User: The target is the SUF system NifU family Fe-S cluster assembly protein from Microbacteriaceae.

Target sequence: MSRQDLRNLYQDVLVDHSHERHGYGLLEDPTAESHGINRSCGDEITLHIRAGDGVIESVGWTGHGCAISQASASMLSDIVAGLTRDECTRCLDRFRSMLQSRGKDDGDEELLGDAVALSGVSLYPPRINCAMLAWTALEDGLTRIDA

Starting minibinder sequence: GLAEEFKEAFDIFEKNAGSDKGYKPFKELERLFKEIVNANDDDDDEDDAYIFFLLLLAFNANPSSLSKEEREQLISLADKYARKA

Modelled complex:
Amino acid sequence: MSRQDLRNLYQDVLVDHSHERHGYGLLEDPTAESHGINRSCGDEITLHIRAGDGVIESVGWTGHGCAISQASASMLSDIVAGLTRDECTRCLDRFRSMLQSRGKDDGDEELLGDAVALSGVSLYPPRINCAMLAWTALEDGLTRIDA
Amino acid sequence: GLAEEFKEAFDIFEKNAGSDKGYKPFKELERLFKEIVNANDDDDDEDDAYIFFLLLLAFNANPSSLSKEEREQLISLADKYARKA
């Protein structure tokens, strides 16, 4: 895949997720609820996690956020469905490292799937917390799950 | 030419961002932007292209979500890509 093809793919992925907002909507019977706020821009998220037997079945979320925070929440929703808690934690840690890399880490598509399209955000500090918002809420939510 | 098309598309995009009418102008601007970027291959330009795209995406969703500095950067990058066309 050429560098141009990869760039175009990442842009399409971001646009699609920002509009499709996978996982948007709160769950009826969540296992955990967590909240995130980005004080820099005022973005906020409420995240529901439904889990059983150490597996994340699905997430649901709502909130007020920029397109970047919503694309990231959408990508997170696709990634965590069906994962064990340990697998979710690995994805979360990997995503955080990618965004803290200052442009030096393109991510790991095997773990992060579509979220590697956000790797370039590490070059643009004003939007890093937008991309992290849902993942920080996930981290908090995982600490609240009994399983 | 491409420069004039891009400038006009950016004006229409800017007028319609943040509303139900914004998606089509955004997609047209994105198409022209990709055409300009694909004709150029520069590592410094690649970072600017990603940043410009992030700002376009954020502006289209909600123009008020951009800081003054981000709006100035958006305009500056739009001018850059118009010159590269």

Expert: All structures and binding effects here are model predictions, so experiments might show something different.

User: The first trial makes Tyr23Phe and Tyr50Trp in the binder. Tyr23 rests against the target's His19, while Tyr50 touches Leu14, Gly120 and Val121 and hydrogen-bonds to the Ala117 backbone. What is the expected binding outcome?

Expert: Probably improved binding, so this becomes the parent sequence. Phe23 reaches the target's Val15 as well as His19. Trp50 gives up the hydrogen bond but spreads across Arg7, Tyr10, Gln11, Gly120 and Leu123. Its broader ring may cover this surface better, though either substitution could be responsible.

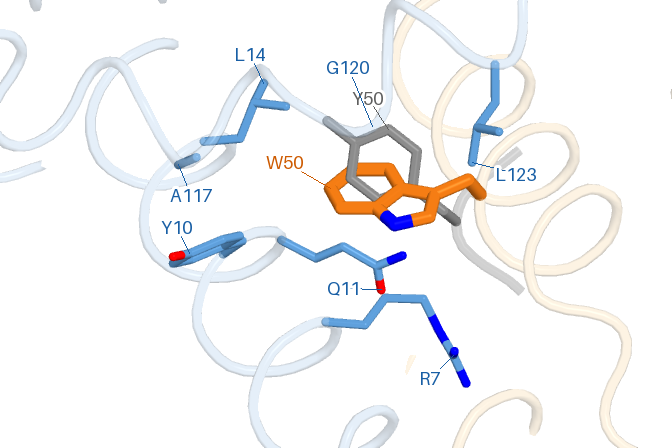
Tyr50Trp near the target's Arg7, Tyr10, Gln11 and Leu123, with the old side chain gray, the new one orange and target residues blue. Only one of the repeated predictions is pictured each time, with dashes for its possible hydrogen bonds; the text goes by what most predictions agree on, which may be fewer bonds.

User: Next come Glu30Asp and Gln73Ser. Glu30 sits near the target's like-charged Asp12, and Gln73 hydrogen-bonds to its Tyr124. Would this variant be preferred over the parent sequence?

Expert: No, the parent is predicted to bind better. Asp30 only grazes the target's Gln11, and Ser73 seems too short to keep the Tyr124 bond. The binder's Lys34 also loses its salt bridge to Asp12.

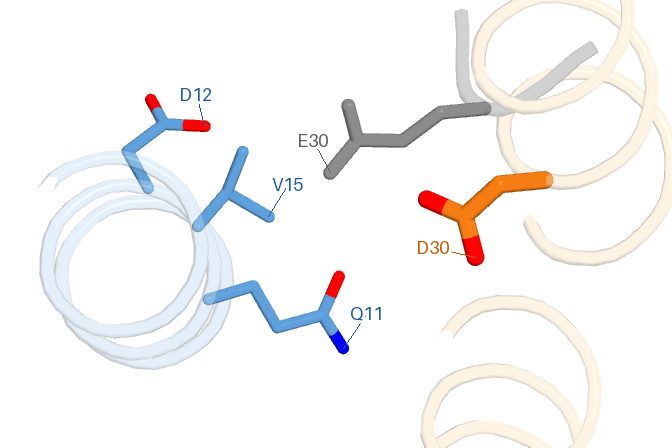
Glu30Asp beside the target's Gln11, Asp12 and Val15.

User: Val37 touches the target's Gln4, and Glu70 forms a salt bridge with its Arg127. Do Val37Ala and Glu70Arg weaken or strengthen binding?

Expert: They weaken predicted binding greatly, leaving no reliable bound arrangement. Arginine would put a positive charge opposite Arg127, and alanine offers less surface to Gln4, so both are plausible causes.

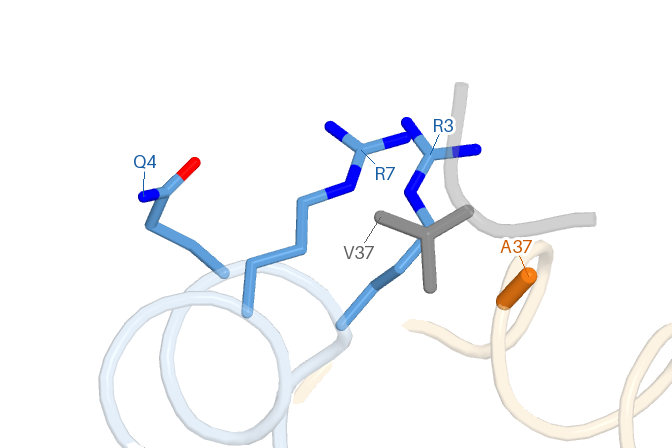
Val37Ala near the target's Arg3, Gln4 and Arg7.

User: How's binding affected by Leu54Ile and Glu70Ile? Leu54 nestles against the target's Ile68 and Val121, and Glu70 pairs with Arg127.

Expert: Very negatively, in the prediction, and the binder's placement is uncertain. Ile70 cannot form a salt bridge, and isoleucine's branch near the backbone may fit the hydrophobic patch at 54 less well.

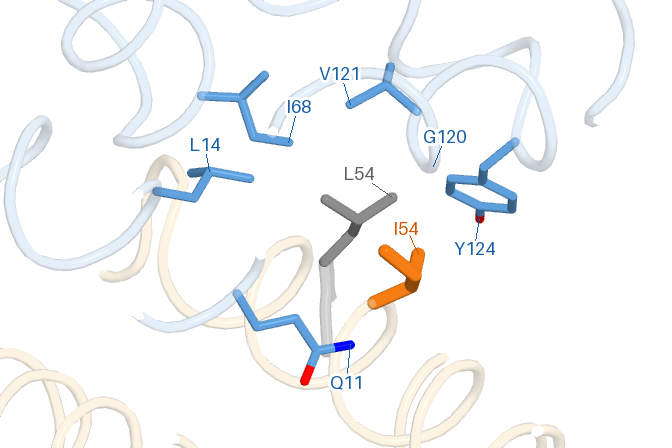
Leu54Ile laid onto the parent's pose, near the target's Leu14, Ile68 and Val121.

User: What is the expected outcome of Leu66Arg with Glu70Gln? The binder's Leu66, in a loop, brushes the same target Arg127 that Glu70 pairs with.

Expert: Probably much diminished binding, with no dependable pose. Glutamine keeps roughly glutamate's shape without its charge, while Arg66 adds a positive one. Together they likely make this region unwelcoming to Arg127.

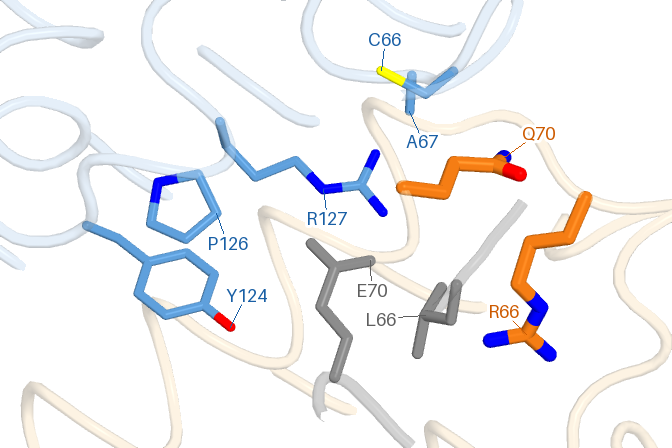
Glu70Gln and Leu66Arg laid onto the parent's pose, near the target's Tyr124, Pro126 and Arg127.

User: Asp47 lightly touches the target's Leu123, and Gln73 bonds to its Tyr124. Would a variant with Asp47Phe and Gln73Trp be preferred?

Expert: No, the parent is expected to bind far better. The variant has no trustworthy pose to explain why, but losing glutamine's hydrogen bond or crowding the interface with large rings could contribute.

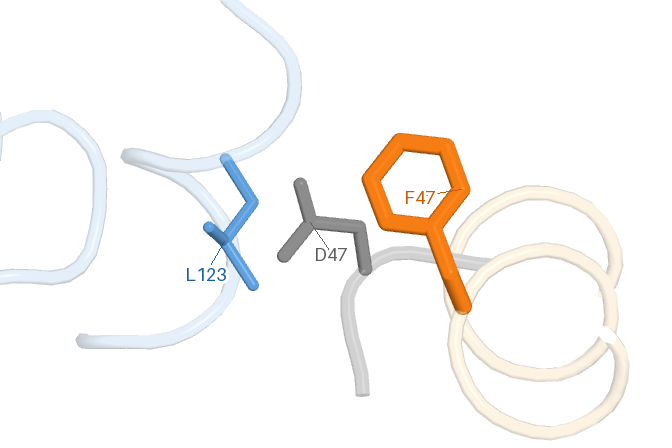
Asp47Phe beside the target's Leu123.

User: Do Ile51Tyr and Phe53Val weaken or strengthen binding? Ile51 lies against the target's Tyr124, and Phe53 covers its Gln11, Leu14 and Val15.

Expert: They sharply weaken modelled binding. Tyr51 still meets Tyr124, but Val53 retains only Gln11. Uncovering the hydrophobic Leu14 and Val15 is a likely cost, although the binder's Trp50 also changes contacts and Tyr51 may share the blame.

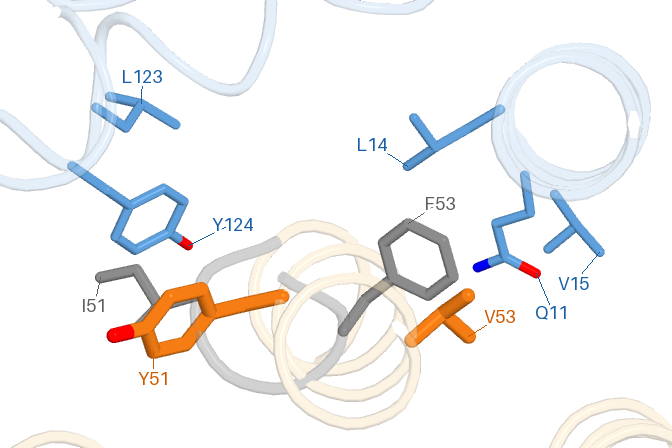
Phe53Val and Ile51Tyr with the target's Gln11, Leu14, Val15 and Tyr124.

User: Asn38 skims the target's Gln4 and Asn8, and Leu66 skims its Arg127. How's binding affected by Asn38Thr and Leu66Asp?

Expert: The predicted effect is strongly negative, and no clear complex emerges. Such faint contacts don't explain a loss this large. The substitutions might disturb the binder's own helix or loop.

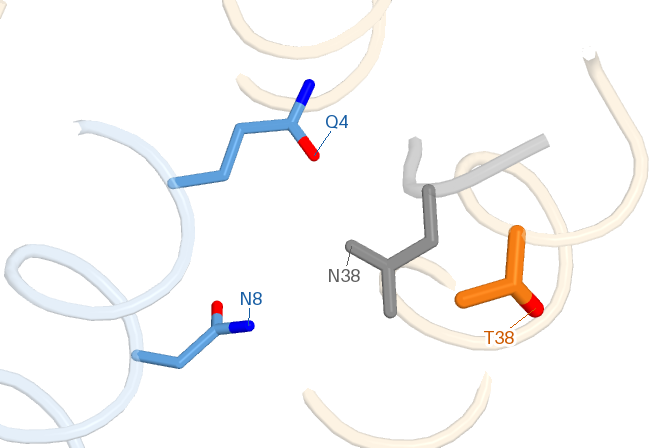
Asn38Thr laid onto the parent's pose, beside the target's Gln4 and Asn8.

User: What is the expected outcome of Phe23Tyr and Trp50Phe? Phe23 touches the target's Val15 and His19, and Trp50 spans Arg7, Tyr10, Gln11, Gly120 and Leu123.

Expert: Probably diminished binding. Tyr23 meets its partners only faintly. Phe50 settles on the target's Leu14, Gly120 and Val121, much as the original tyrosine does, which suggests that a single ring cannot match tryptophan's reach.

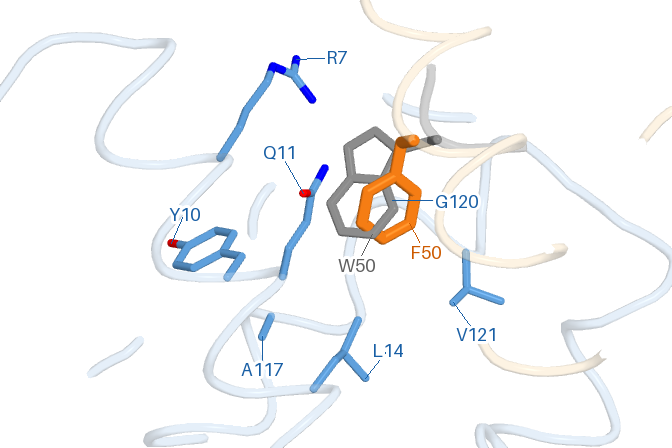
Trp50Phe among the target's Arg7, Tyr10, Leu14, Gly120 and Val121.

User: Would Phe23Leu with Glu70Ala be preferred? These replace the ring on the target's Val15 and His19 and the acid paired with its Arg127.

Expert: No, the parent binds far better in the prediction. Leu23 keeps only His19, and Ala70 loses the salt bridge and just grazes Tyr124. The binder's Gln73 also lets go of Tyr124, so Glu70 may help hold their shared helix against the target.

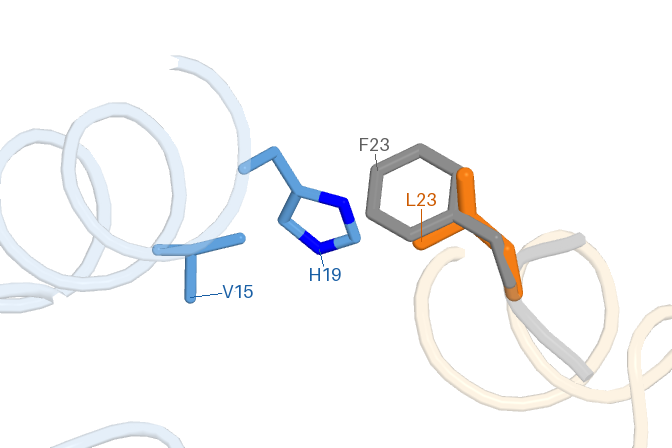
Phe23Leu beside the target's Val15 and His19.

User: Do Glu30Trp and Phe53Tyr weaken or strengthen binding? Glu30 is near the target's Asp12, and Phe53 sits on its Gln11, Leu14 and Val15.

Expert: They are predicted to weaken it severely, with no well-defined pose. Tyrosine's hydroxyl may be poorly accommodated on a largely hydrophobic patch, or tryptophan may be too bulky at 30.

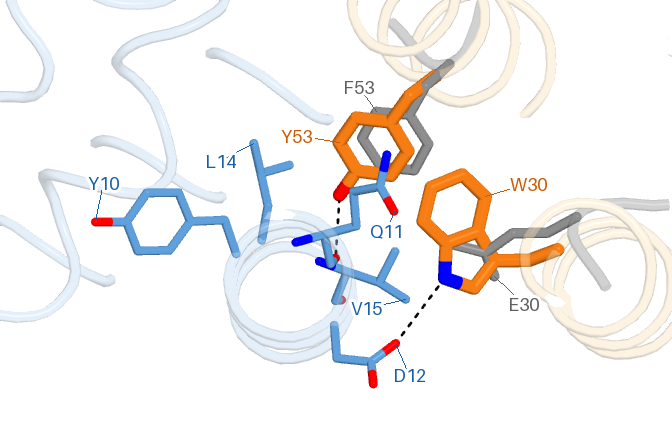
Phe53Tyr and Glu30Trp near the target's Gln11, Asp12, Leu14 and Val15.

User: The binder's loop residue Asp44 forms a salt bridge with the target's Arg7, at the edge of the patch under Trp50. How's binding affected by Asp44Glu and Trp50Asp?

Expert: Very negatively, according to the prediction. Glu44 makes no lasting target contact. Asp50 takes over the Arg7 salt bridge and touches Leu123, but leaves Tyr10, Gln11 and Gly120. A charge pair apparently cannot replace the ring's broad coverage.

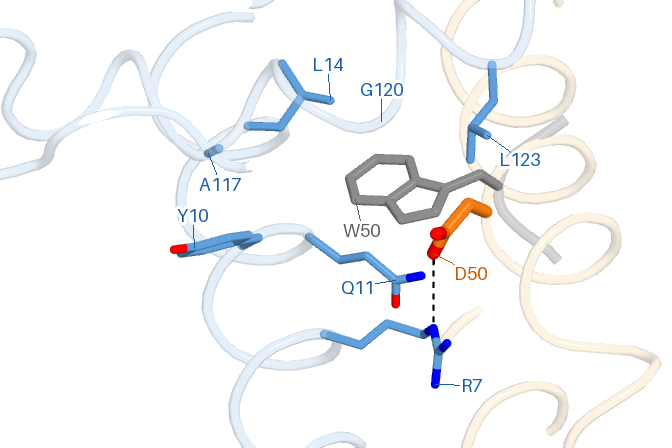
Trp50Asp among the target's Arg7, Tyr10, Gln11 and Leu123.

User: Phe26 leans on the target's Val15, and Leu66 brushes its Arg127. What is the expected outcome of Phe26Arg and Leu66Phe?

Expert: Probably much weaker binding, and the bound position is unresolved. Charged arginine is a poor partner for valine. However, each variant that replaces Leu66 fares badly, so that leucine may matter more than its contact suggests.

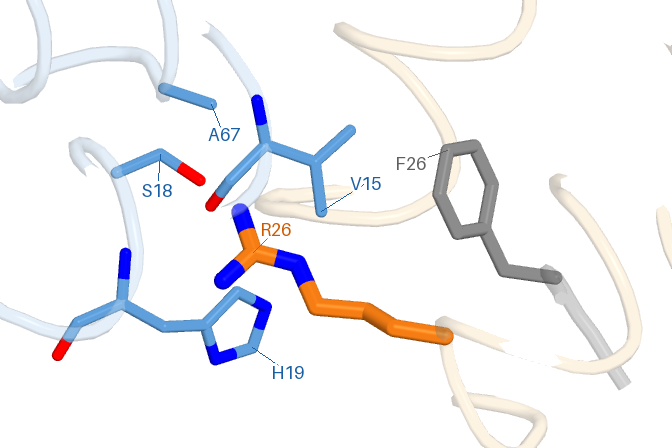
Phe26Arg laid onto the parent's pose, near the target's Val15, Ser18 and His19.

User: Would Phe23Tyr with Trp50Asp be preferred? Phe23 covers the target's Val15 and His19, and Trp50 stretches from its Arg7 to Leu123.

Expert: No, predicted binding is far better for the parent. Tyr23 keeps only His19, and Asp50 again pairs with Arg7 and touches Leu123. Tyr23 with Phe50 suffers less, which points to aspartate at 50 as the cause of the extra loss.

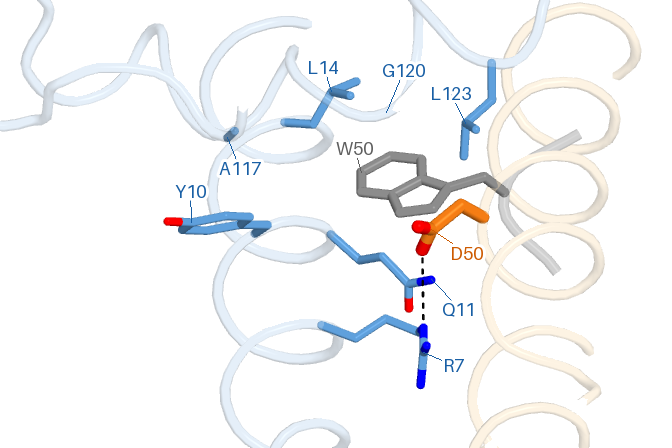
Trp50Asp with the target's Arg7, Tyr10, Gly120 and Leu123.

User: Do Phe23Leu and Leu55Met weaken or strengthen binding? Phe23 meets the target's Val15 and His19, and Leu55 meets its Tyr124.

Expert: They weaken it in the prediction. Met55 keeps Tyr124, but Leu23 again misses Val15, perhaps for lack of reach. The loss is milder than with Phe23Leu and Glu70Ala, consistent with Glu70 being important.

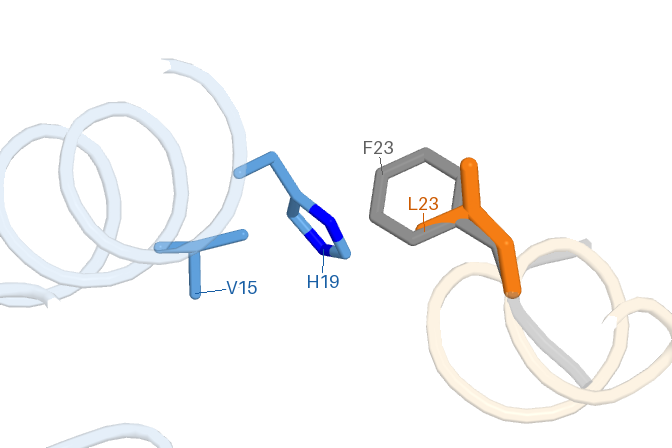
Phe23Leu next to the target's Val15 and His19.

User: How's binding affected by Glu30Ile and Ala58Met? Glu30 lies close to the target's Asp12, and Ala58 only just reaches its Arg127.

Expert: Positively, by prediction, and this becomes the parent sequence. Met58 extends onto the target's Cys66, Ile68 and Arg127, and the binder's Glu70 gains a hydrogen bond to Tyr124. Ile30 has no stable target contact but removes an acid near Asp12. Filling space and easing repulsion could both help, and the trial doesn't separate them.

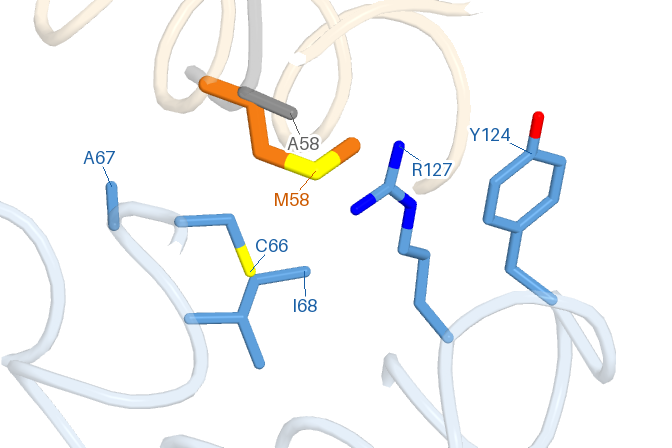
Ala58Met with the target's Cys66, Ile68 and Arg127.

User: Lys34 contacts the target's Asn8, bonds to its backbone and pairs with Asp12. Ser65 makes a backbone hydrogen bond with the target's Arg127. What is the expected outcome of Lys34Thr and Ser65Met?

Expert: Probably diminished binding. Met65 keeps the backbone bond and adds the target's Gly65 and Cys66, but short, neutral Thr34 only skims Asn8 and Gln11. The binder's Asp44 also releases Gln4 and Arg7. These polar losses seem to outweigh the new packing.

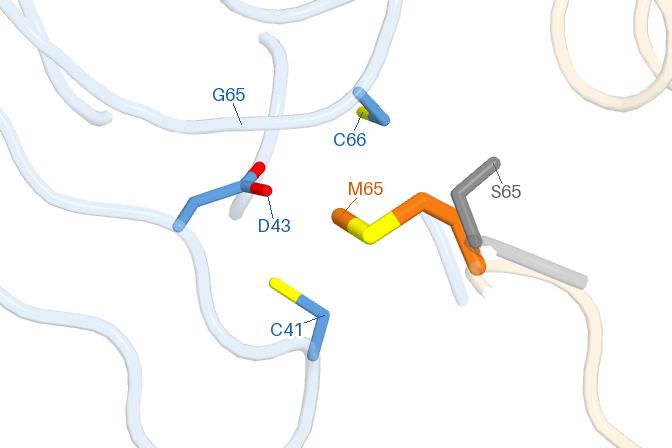
Ser65Met near the target's Cys41, Gly65 and Cys66.

User: Would Asp44Tyr with Trp50Ile be preferred? Asp44 bonds to the target's Gln4 and Arg7, and Trp50 now covers Leu14 along with Arg7, Tyr10, Gln11, Gly120 and Leu123.

Expert: No, the parent is expected to bind better. Tyr44 holds no persistent contact, and Ile50 keeps only Gly120 and Leu123. Hydrophobicity at 50 seems insufficient without breadth, though the lost Asp44 bonds may matter too.

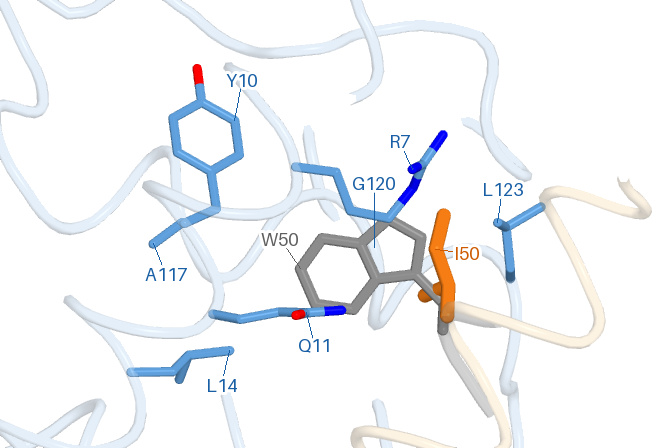
Trp50Ile among the target's Arg7, Tyr10, Gly120 and Leu123.

User: Glu46 forms a salt bridge with the target's Arg3, and Leu55 rests on its Tyr124. Do Glu46Lys and Leu55Asp weaken or strengthen binding?

Expert: They greatly weaken predicted binding, and no convincing pose remains. Lysine would repel Arg3, while aspartate would put a charge where a nonpolar side chain meets the tyrosine ring. Either could be costly.

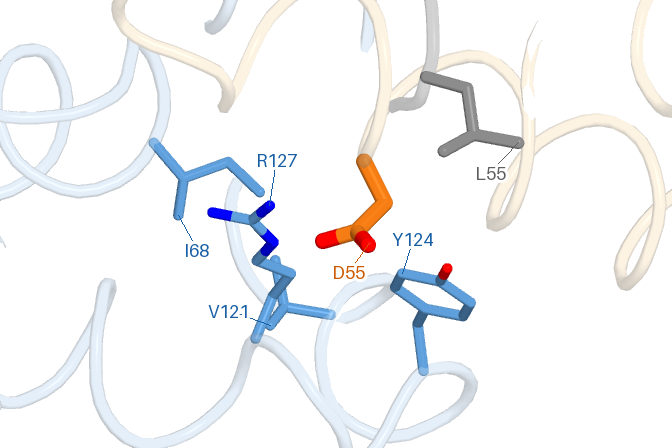
Leu55Asp laid onto the parent's pose, near the target's Ile68, Val121 and Tyr124.

User: Which design is best overall?

Expert: The one carrying Tyr23Phe, Glu30Ile, Tyr50Trp and Ala58Met. It is predicted to bind far better than the starting design, with a confidently modelled interface.

Final sequence: GLAEEFKEAFDIFEKNAGSDKGFKPFKELIRLFKEIVNANDDDDDEDDAWIFFLLLLMFNANPSSLSKEEREQLISLADKYARKA

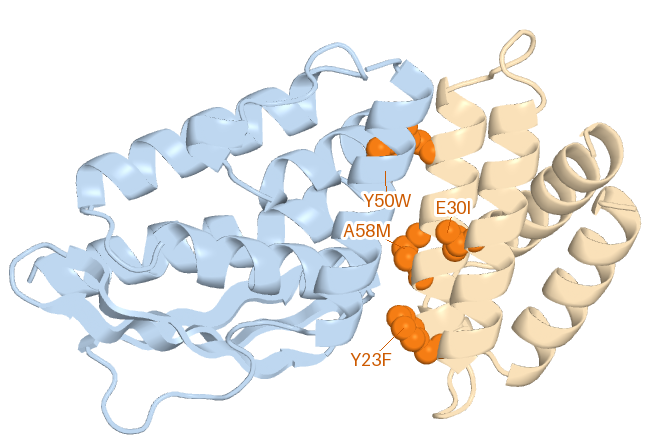
The whole final complex, with the target pale blue, the binder pale orange and the side chains that differ from the start as orange spheres.

User: What does this target want from a binder?

Expert: The predictions favor a broad hydrophobic center, though paired substitutions leave individual roles inferred. One binder helix supplies most of it: tryptophan at 50 spanning the target's Arg7 to Leu123, phenylalanine at 53 on Leu14 and Val15, leucine at 54 on Ile68 and Val121, nonpolar residues at 51 and 55 against Tyr124, and methionine at 58 reaching Cys66 and Ile68. From the neighboring helix, phenylalanines at 23 and 26 cover the area around Val15 and His19.

Around that center, they favor complementary polar groups: the binder's Asp44, Glu46 and Glu70 facing the target's Arg7, Arg3 and Arg127, Lys34 facing Asp12, and Gln73 bonding to Tyr124. A neutral isoleucine suits binder position 30, and Leu66 is safest left alone.

They disfavor smaller side chains at 50 and 53, charges on the hydrophobic patches, positive residues opposite the target's arginines, and giving up the acid at 70.